# Substitutions in a nanobody designed against a hydrolase

The target was a hydrolase, or possibly one domain of it.

Target sequence: MDYFMIEENAVNRLVKEWNTYGQIVVAYDFDNTVYDYHKEGHDYSEVIELIHELDEAGAYLMVYTARPNTELYKVRNYLKENMIPFDSINKMPDFLPFTENKKLYYNILLDDRAGLESAVNILRKVLTKI

Starting nanobody, numbered sequentially along the chain: QVQLQESGGGLVQAGGSLRLSCAASGGTGEIRRLAWFRQAPGKAREFAAGIRYKNGQLDYEDSVKGRFTISRDNAKNTMYLQMNSLKPEDTAVYYCAARMLLRKVDDQHPVPIIYWGKGTQVTVSS

Computed backbone of the complex, before any changes:
């Protein structure tokens, strides 16, 4: 079985990275991950609670959104109003080597289009082992 | 359930100072975050300052940074907002807010995740 297709290997890698570097970078999307973009009344509580637990454990929290730069103030205001923690929006941590590439670095992504349940399960397990 | 009580508001001249207090009681072990919000006349309530658990980091809205200082006395379950160099634009009702741990209750008895105090009026005269 392919190594990176095994959930426990993903968990163990993140725990090792966290213990080696003191934290990991968790990217999380805004729309349909912590914000009800389509106004359909969906519940985002489980993801938001995980984000709080990651913050308390010391993870670096990067908001990673496709919203244009002219709307990032709305994202920031919403997160602050709802007390949802973050360290940066669409910007890598200062302690990582910068690149000119468009893809930002993160250790794991919380996004409704990227297997959100799997990422939540992995991070829950990581928090029990660090 | 947690209860929040603000105090310390009042009338002050521009350039003056006030210290707001927020006393938390009931269920306080379930509080995940504490913050101050304010609502100016005719405006939406907005974030002013908060205490983040990560490394004790303090967070401020740009309009108050450098003038306001948030702090917490864990032994008293009390949060403070020291407001210096006050401006007429700081005139607002100031609210203490607490974000709680997510608790599972049955779907027919929802419990708020964010609790709000009743607010304390701050008026800054010219």
């Amino acid at each position: 079985m392919d190594y990176f297709m095994i959930e426990e290997n993903a968990v163990n890698r993140l725990v090792k990275e966290w213990n080696t570097y003191g934290q990991i970078v968790v990217a999380y999307d805004f729309d349909n991950t912590v914000y009800d973009y389509h106004k359909e009344g969906h519940d985002y509580s489980e993801v938001i609670e995980l984000i709080h637990e990651l913050d308390e454990a010391g993870a670096y929290l990067m908001v990673y959104t496709a919203r244009p730069n002219t709307e990032l103030y709305k994202v920031r205001n919403y997160l602050k109003e709802n007390m949802i923690p973050f360290d940066s929006i669409n910007k890598m941590p200062d302690f990582l080597p910068f690149t000119e590439n468009k893809k930002l670095y993160y250790n794991i992504l919380l996004d409704d289009r990227a297997g959100l349940e799997s990422a939540v399960n992995i991070l829950r397990k990581v928090l029990t082992k660090i | 359930q947690v209860q929040l009580q603000e105090s310390g508001g009042g009338l002050v001249q521009a350039g003056g100072s006030l210290r707001l207090s927020c006393a938390a009681s009931g269920g306080t072990g379930e509080i995940r975050r504490l913050a101050w919000f304010r609502q100016a006349p005719g405006k939406a309530r907005e974030f002013a300052a908060g205490i983040r658990y990560k490394n004790g980091q303090l967070d401020y809205e740009d309009s108050v940074k450098g003038r306001f200082t948030i702090s917490r006395d864990n032994a008293k379950n009390t949060m403070y907002l020291q407001m210096n160099s006050l401006k007429p634009e700081d005139t607002a009702v100031y609210y203490c807010a607490a974000r709680m741990l997510l608790r599972k209750v049955d779907d027919q008895h929802p419990v708020p995740i964010i609790y709000w105090g009743k607010g304390t009026q701050v008026t800054v005269s010219s």

All structures and binding effects described here were computed rather than measured.

## 1. Design with R99K

Predicted binding after R99K was far worse than that of the starting nanobody, which remained the template. R99, in CDR3, had lain against target H52 and M83 while hydrogen bonding to H52 and the backbone of N82. The lysine variant could not be placed reliably on the target. Lysine keeps the charge but lacks arginine's flat, hydrogen-bonding guanidinium group, so charge alone was probably insufficient here.

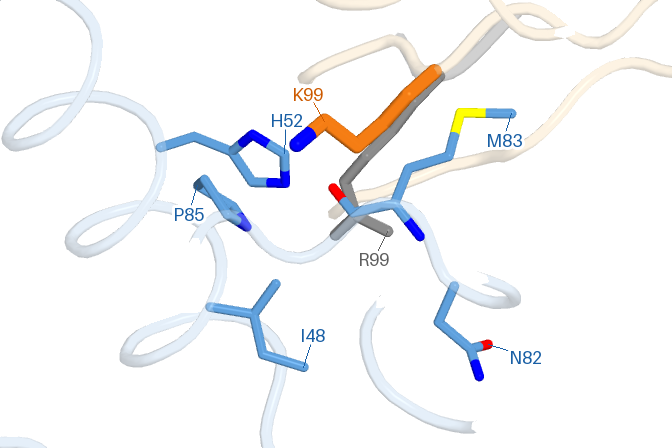
R99K near target H52, N82 and M83, with the variant laid onto the earlier pose, the old side chain in gray, the new one in orange and target residues in blue. In every panel, a dashed line is a polar contact in that particular model; only those that persist from model to model count as bonds in the text.

## 2. Design with R52S and R99K

Introducing R52S and R99K together was predicted to weaken binding greatly, and neither was kept. In CDR2, R52 had formed salt bridges with target D55 and D87 and a hydrogen bond to the backbone of F86. Again, no dependable binding geometry emerged. Because R99K alone had done the same, this design said little about serine at position 52.

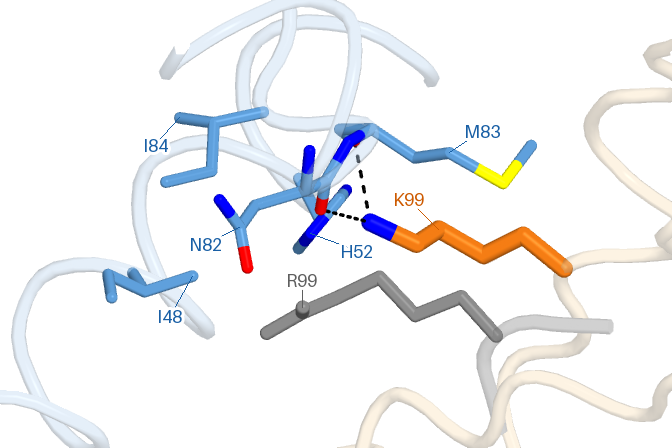
R99K near target I48, H52, N82 and M83.

## 3. Design with P112A

With P112A in place, the binder was predicted to outbind the template, and it became the new template. P112, in CDR3, had made no consistent target contact, and alanine only grazed target E49. The larger changes lay elsewhere: binder P110 settled against target S45 and E46, binder R45 paired with target E81, and binder L102 left E49. Removing proline's rigid ring may have let the loop rest more favorably.

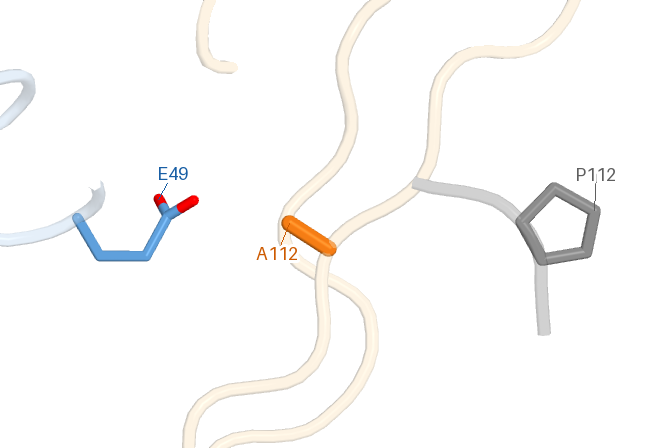
P112A near target E49, with the old binder laid onto the new pose.

## 4. Design with L101F

Applied to this template, L101F was predicted to be highly beneficial for binding and was carried forward. Leucine at this CDR3 position had touched only target E49, whereas phenylalanine reached I48, E49 and H52. Its broad, nonpolar ring probably covered this stretch of helix more fully. Binder R103 also gained a salt bridge with E49, and binder A112 met target S45, forming a hydrogen bond through its own backbone. The gain came despite the loss of salt bridges from binder R32, R33 and R45.

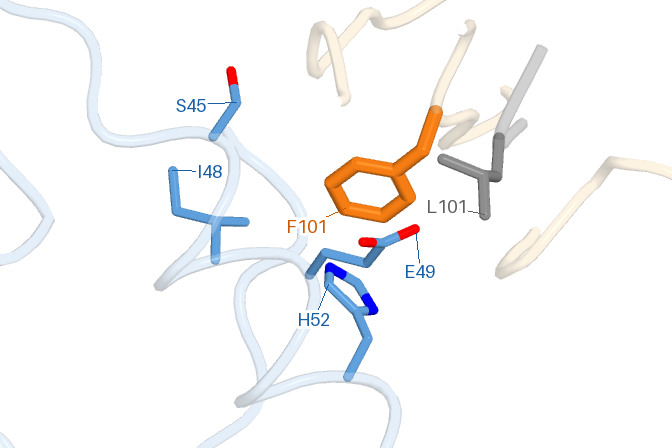
L101F near target S45, I48, E49 and H52.

## 5. Design with R52S and Q57K

Taken together, R52S and Q57K appeared to favor binding in the prediction, and both entered the template. Serine gave up the salt bridges from binder R52 to target D55 and D87, but K57, replacing a CDR2 glutamine without lasting contacts, took them over. Binder R32 and R33 regained salt bridges with target E49 and D55, respectively, and binder N55 gained a hydrogen bond to the backbone of target D55. This acidic patch could evidently receive its positive partner from either position, although neither substitution could be credited separately.

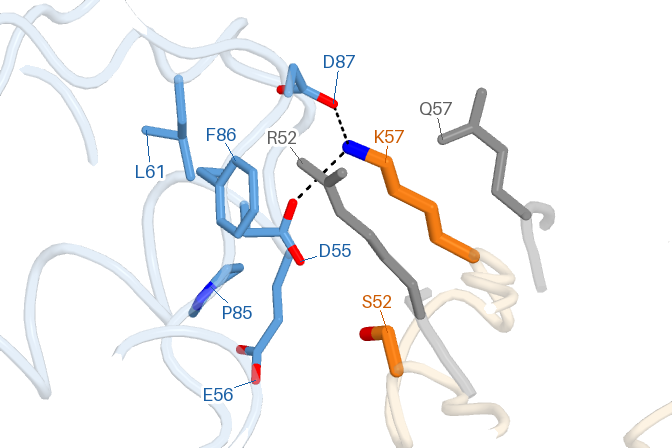
R52S and Q57K near target D55, E56, F86 and D87.

## 6. Design with R99W

Computed binding after R99W was far worse than that of the template, so arginine stayed. Tryptophan still touched target H52, N82 and M83, added I48 and hydrogen bonded to H52. However, the bond to the N82 backbone disappeared, binder I114 left target N82 and M83, and binder A112 no longer lay against S45. The bulky indole may have displaced its CDR3 neighbors. Together with the lysine result, this suggested a need for arginine's particular shape and hydrogen bonding.

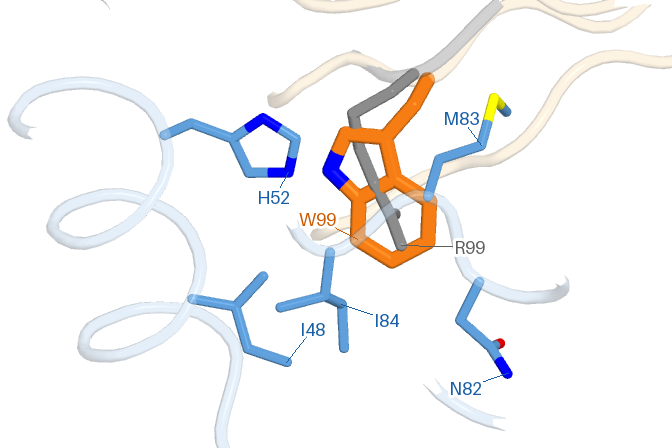
R99W near target I48, H52, N82 and M83.

## 7. Design with K54R

When K54R was introduced, predicted binding stayed about the same, and the template kept its lysine. Both side chains at this CDR2 position rested against target E56. Each is long and positively charged, and arginine found no additional partner, which may explain why they were interchangeable.

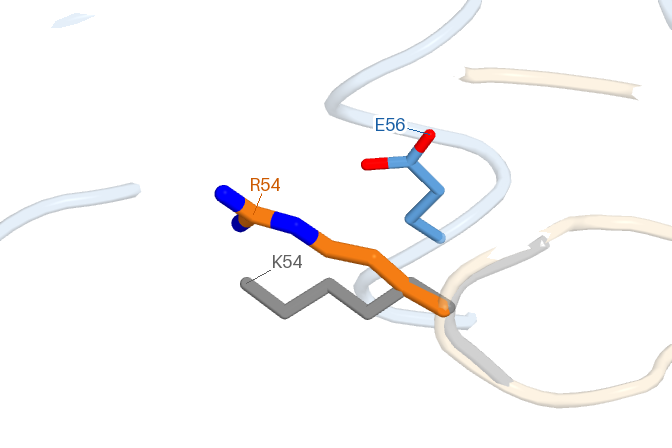
K54R near target E56.

## 8. Design with N55D and F101L

With N55D and F101L in place, the binder was predicted to underperform the template, and both were discarded. Binder N55 had hydrogen bonded to the backbone of target D55 and E56. Aspartate, which lacks the amide donor and brings negative charge to an acidic surface, hardly touched them. Leucine at 101 retained target E49 but lost I48 and H52, while the contacts of binder R103 with E49 and A112 with S45 vanished. Since F101L reversed an earlier gain, the cost of N55D itself remained uncertain.

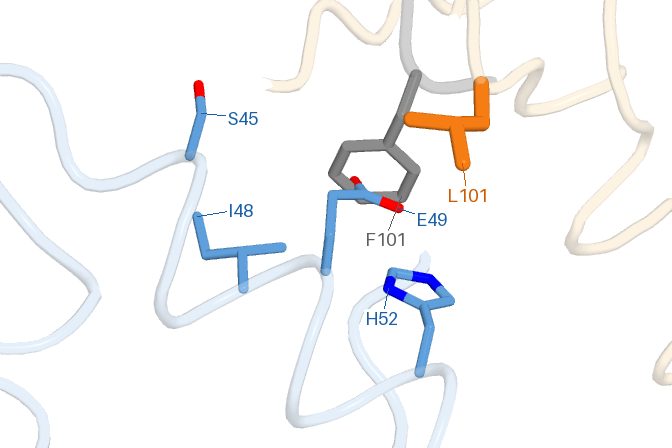
F101L near target S45, I48, E49 and H52.

## 9. Design with F101Y

Applied to the template, F101Y was predicted to be detrimental to binding and was not retained. Tyrosine differs from phenylalanine only by a hydroxyl, yet it kept contact with target E49 alone. Binder R103 lost its salt bridge with E49, and binder H109 and A112 lost hydrogen bonds to target D43 and S45. The hydroxyl may have been too bulky or polar for the site beside I48 and H52, so an aromatic ring was not enough.

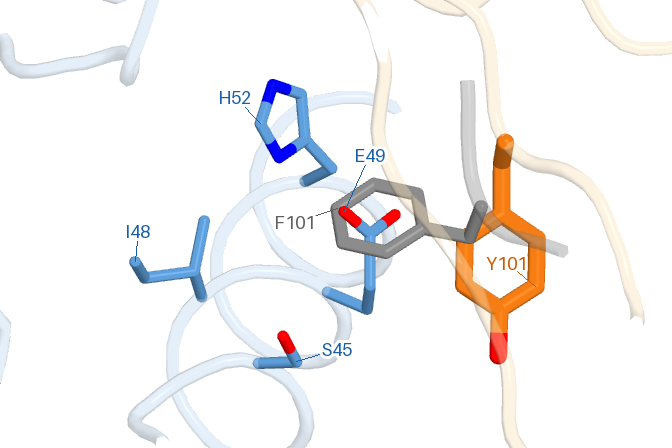
F101Y near target S45, I48, E49 and H52.

## 10. Design with K54L and F101D

As a pair, K54L and F101D appeared to disfavor computed binding, leaving the template unchanged. Leucine at 54 leaned on target E56 much as lysine had. Aspartate at 101 gave up the ring's packing and placed a negative charge near target E49, which also lost its salt bridge with binder R103. Lost packing and repulsion were plausible causes, but the missing charge at 54 could have contributed.

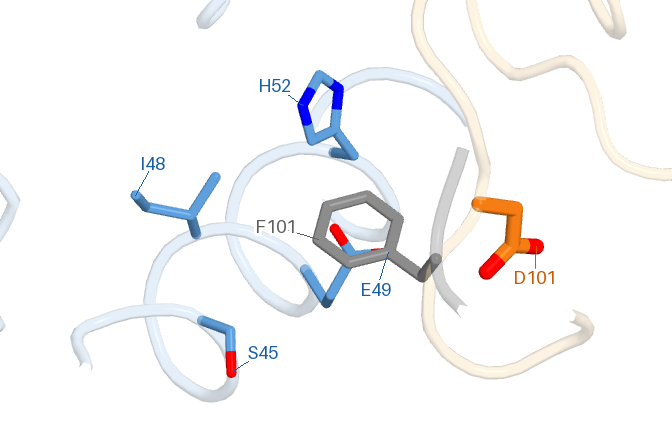
F101D near target S45, I48, E49 and H52.

## 11. Design with N55D and F101N

Predicted binding after N55D and F101N was worse than that of the template, and neither was adopted. Aspartate at binder position 55 again lost the hydrogen bonds to the target backbone, while the small, polar N101 only brushed target E49. Binder L102 returned to E49, but R103, H109 and P110 lost contacts with target E49, D43 and E46, respectively. CDR3 seemed to sit differently without phenylalanine, though the two substitutions' effects could not be separated.

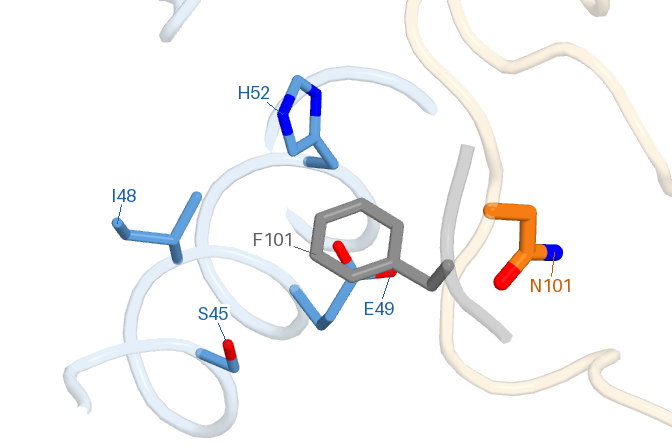
F101N near target S45, I48, E49 and H52.

## 12. Design with R32N

Introducing R32N was predicted to weaken binding, so the template kept R32. This CDR1 arginine had formed salt bridges with target E49, E53 and E56 and rested on H52. The shorter, neutral asparagine scarcely reached the helix, and binder F101 also lost contact with target I48. A new salt bridge from binder R99 to E49 apparently did not compensate. The glutamate cluster seemed to call for a long, positive side chain.

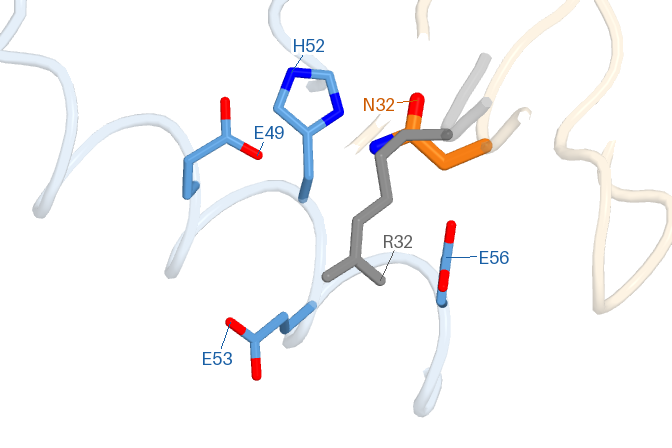
R32N near target E49, H52, E53 and E56.

## 13. Design with L34P and F101W

With L34P and F101W in place, the binder was predicted to fall far short of the template, and both were dropped. L34, in CDR1, had only skimmed target M83, while F101 had covered I48, E49 and H52. The variant yielded no trustworthy complex. Proline might have distorted the backbone, or tryptophan might have been too large, but this design could not distinguish those explanations.

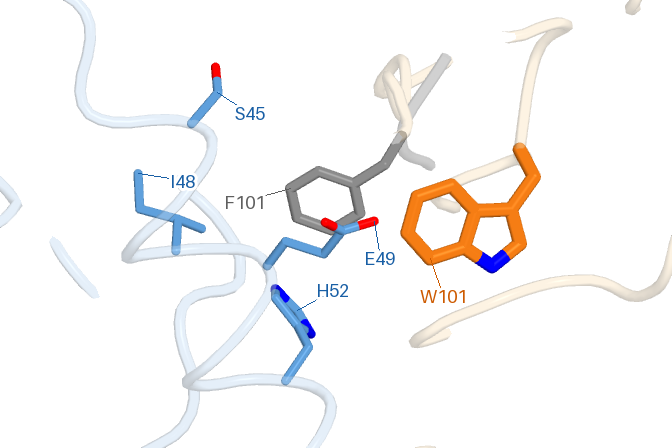
F101W near target S45, I48, E49 and H52, with the variant laid onto the earlier pose.

## 14. Design with A35P

Applied to the template, A35P was predicted to be highly detrimental to binding and was rejected. Alanine and proline at this CDR1 position both lay against target M83, so the contacts did not explain the result. Proline removes a backbone hydrogen-bond donor and may have strained the nanobody's own fold.

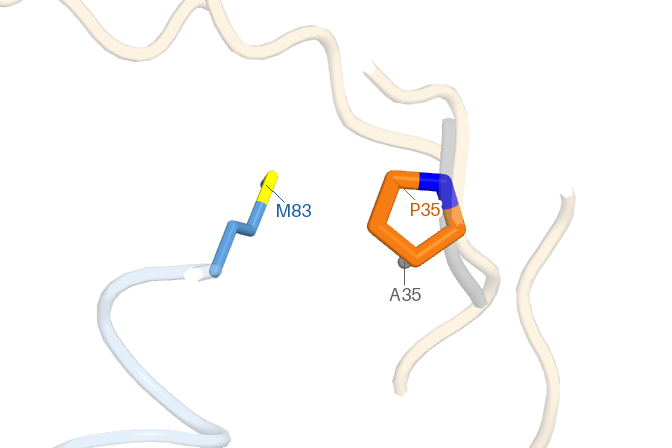
A35P near target M83.

## 15. Design with D59R

Taken on its own, D59R appeared to strongly disfavor binding in the prediction, and the template stood. D59, in CDR2, had formed a salt bridge with target K80. Arginine instead lay against P85 and paired with target D55 and D87, which binder K57 already served in the template. Salt bridges from binder E61 to target R76 and from binder R32 to target E53 were also lost, as was F101's contact with I48. The charge reversal probably traded a useful anchor for a redundant one.

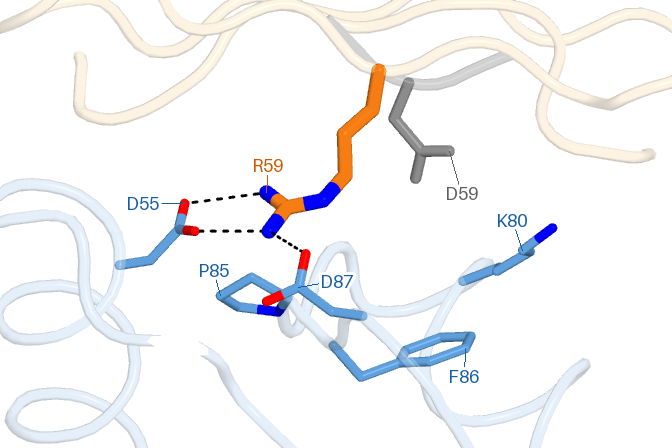
D59R near target D55, K80, P85 and D87.

## What the predictions favored

The best design was design 5, carrying R52S, Q57K, L101F and P112A. Its interface was modelled with confidence, and its predicted binding was far better than that of the starting nanobody.

Final sequence: QVQLQESGGGLVQAGGSLRLSCAASGGTGEIRRLAWFRQAPGKAREFAAGISYKNGKLDYEDSVKGRFTISRDNAKNTMYLQMNSLKPEDTAVYYCAARMFLRKVDDQHPVAIIYWGKGTQVTVSS

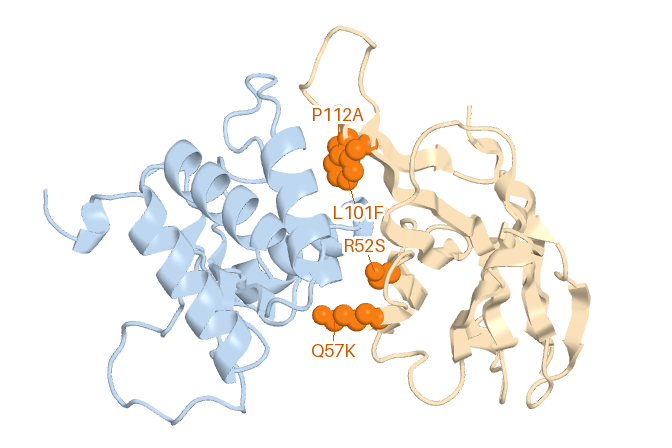
The final complex, with the target in pale blue, the binder in pale orange and side chains that differ from the start as orange spheres.

The predictions favored a binder that matched the target's charges patch by patch. Binder R32 and R103 served the glutamates of the target helix, while R33 and K57 served the patch formed by target D55 and D87. Target K80 and R76 instead paired with acidic residues, binder D59 and E61. Binder position 54 accepted lysine or arginine, and N55 offered hydrogen bonds to the target backbone.

Around target I48, H52 and M83, shape seemed to matter most. The predictions favored phenylalanine at binder position 101 and arginine at 99, with even close relatives faring worse, and alanine over proline at 112 and 35. Framework residues F37 and F47 added packing around target K80, E81 and M83, although they were never varied.

The changes to avoid were replacing R99 or F101, shortening and neutralizing R32, reversing the charge at 59 and placing proline at 35. Aspartate at 55 or 101 and proline at 34 were also suspect, but were tested only alongside other substitutions.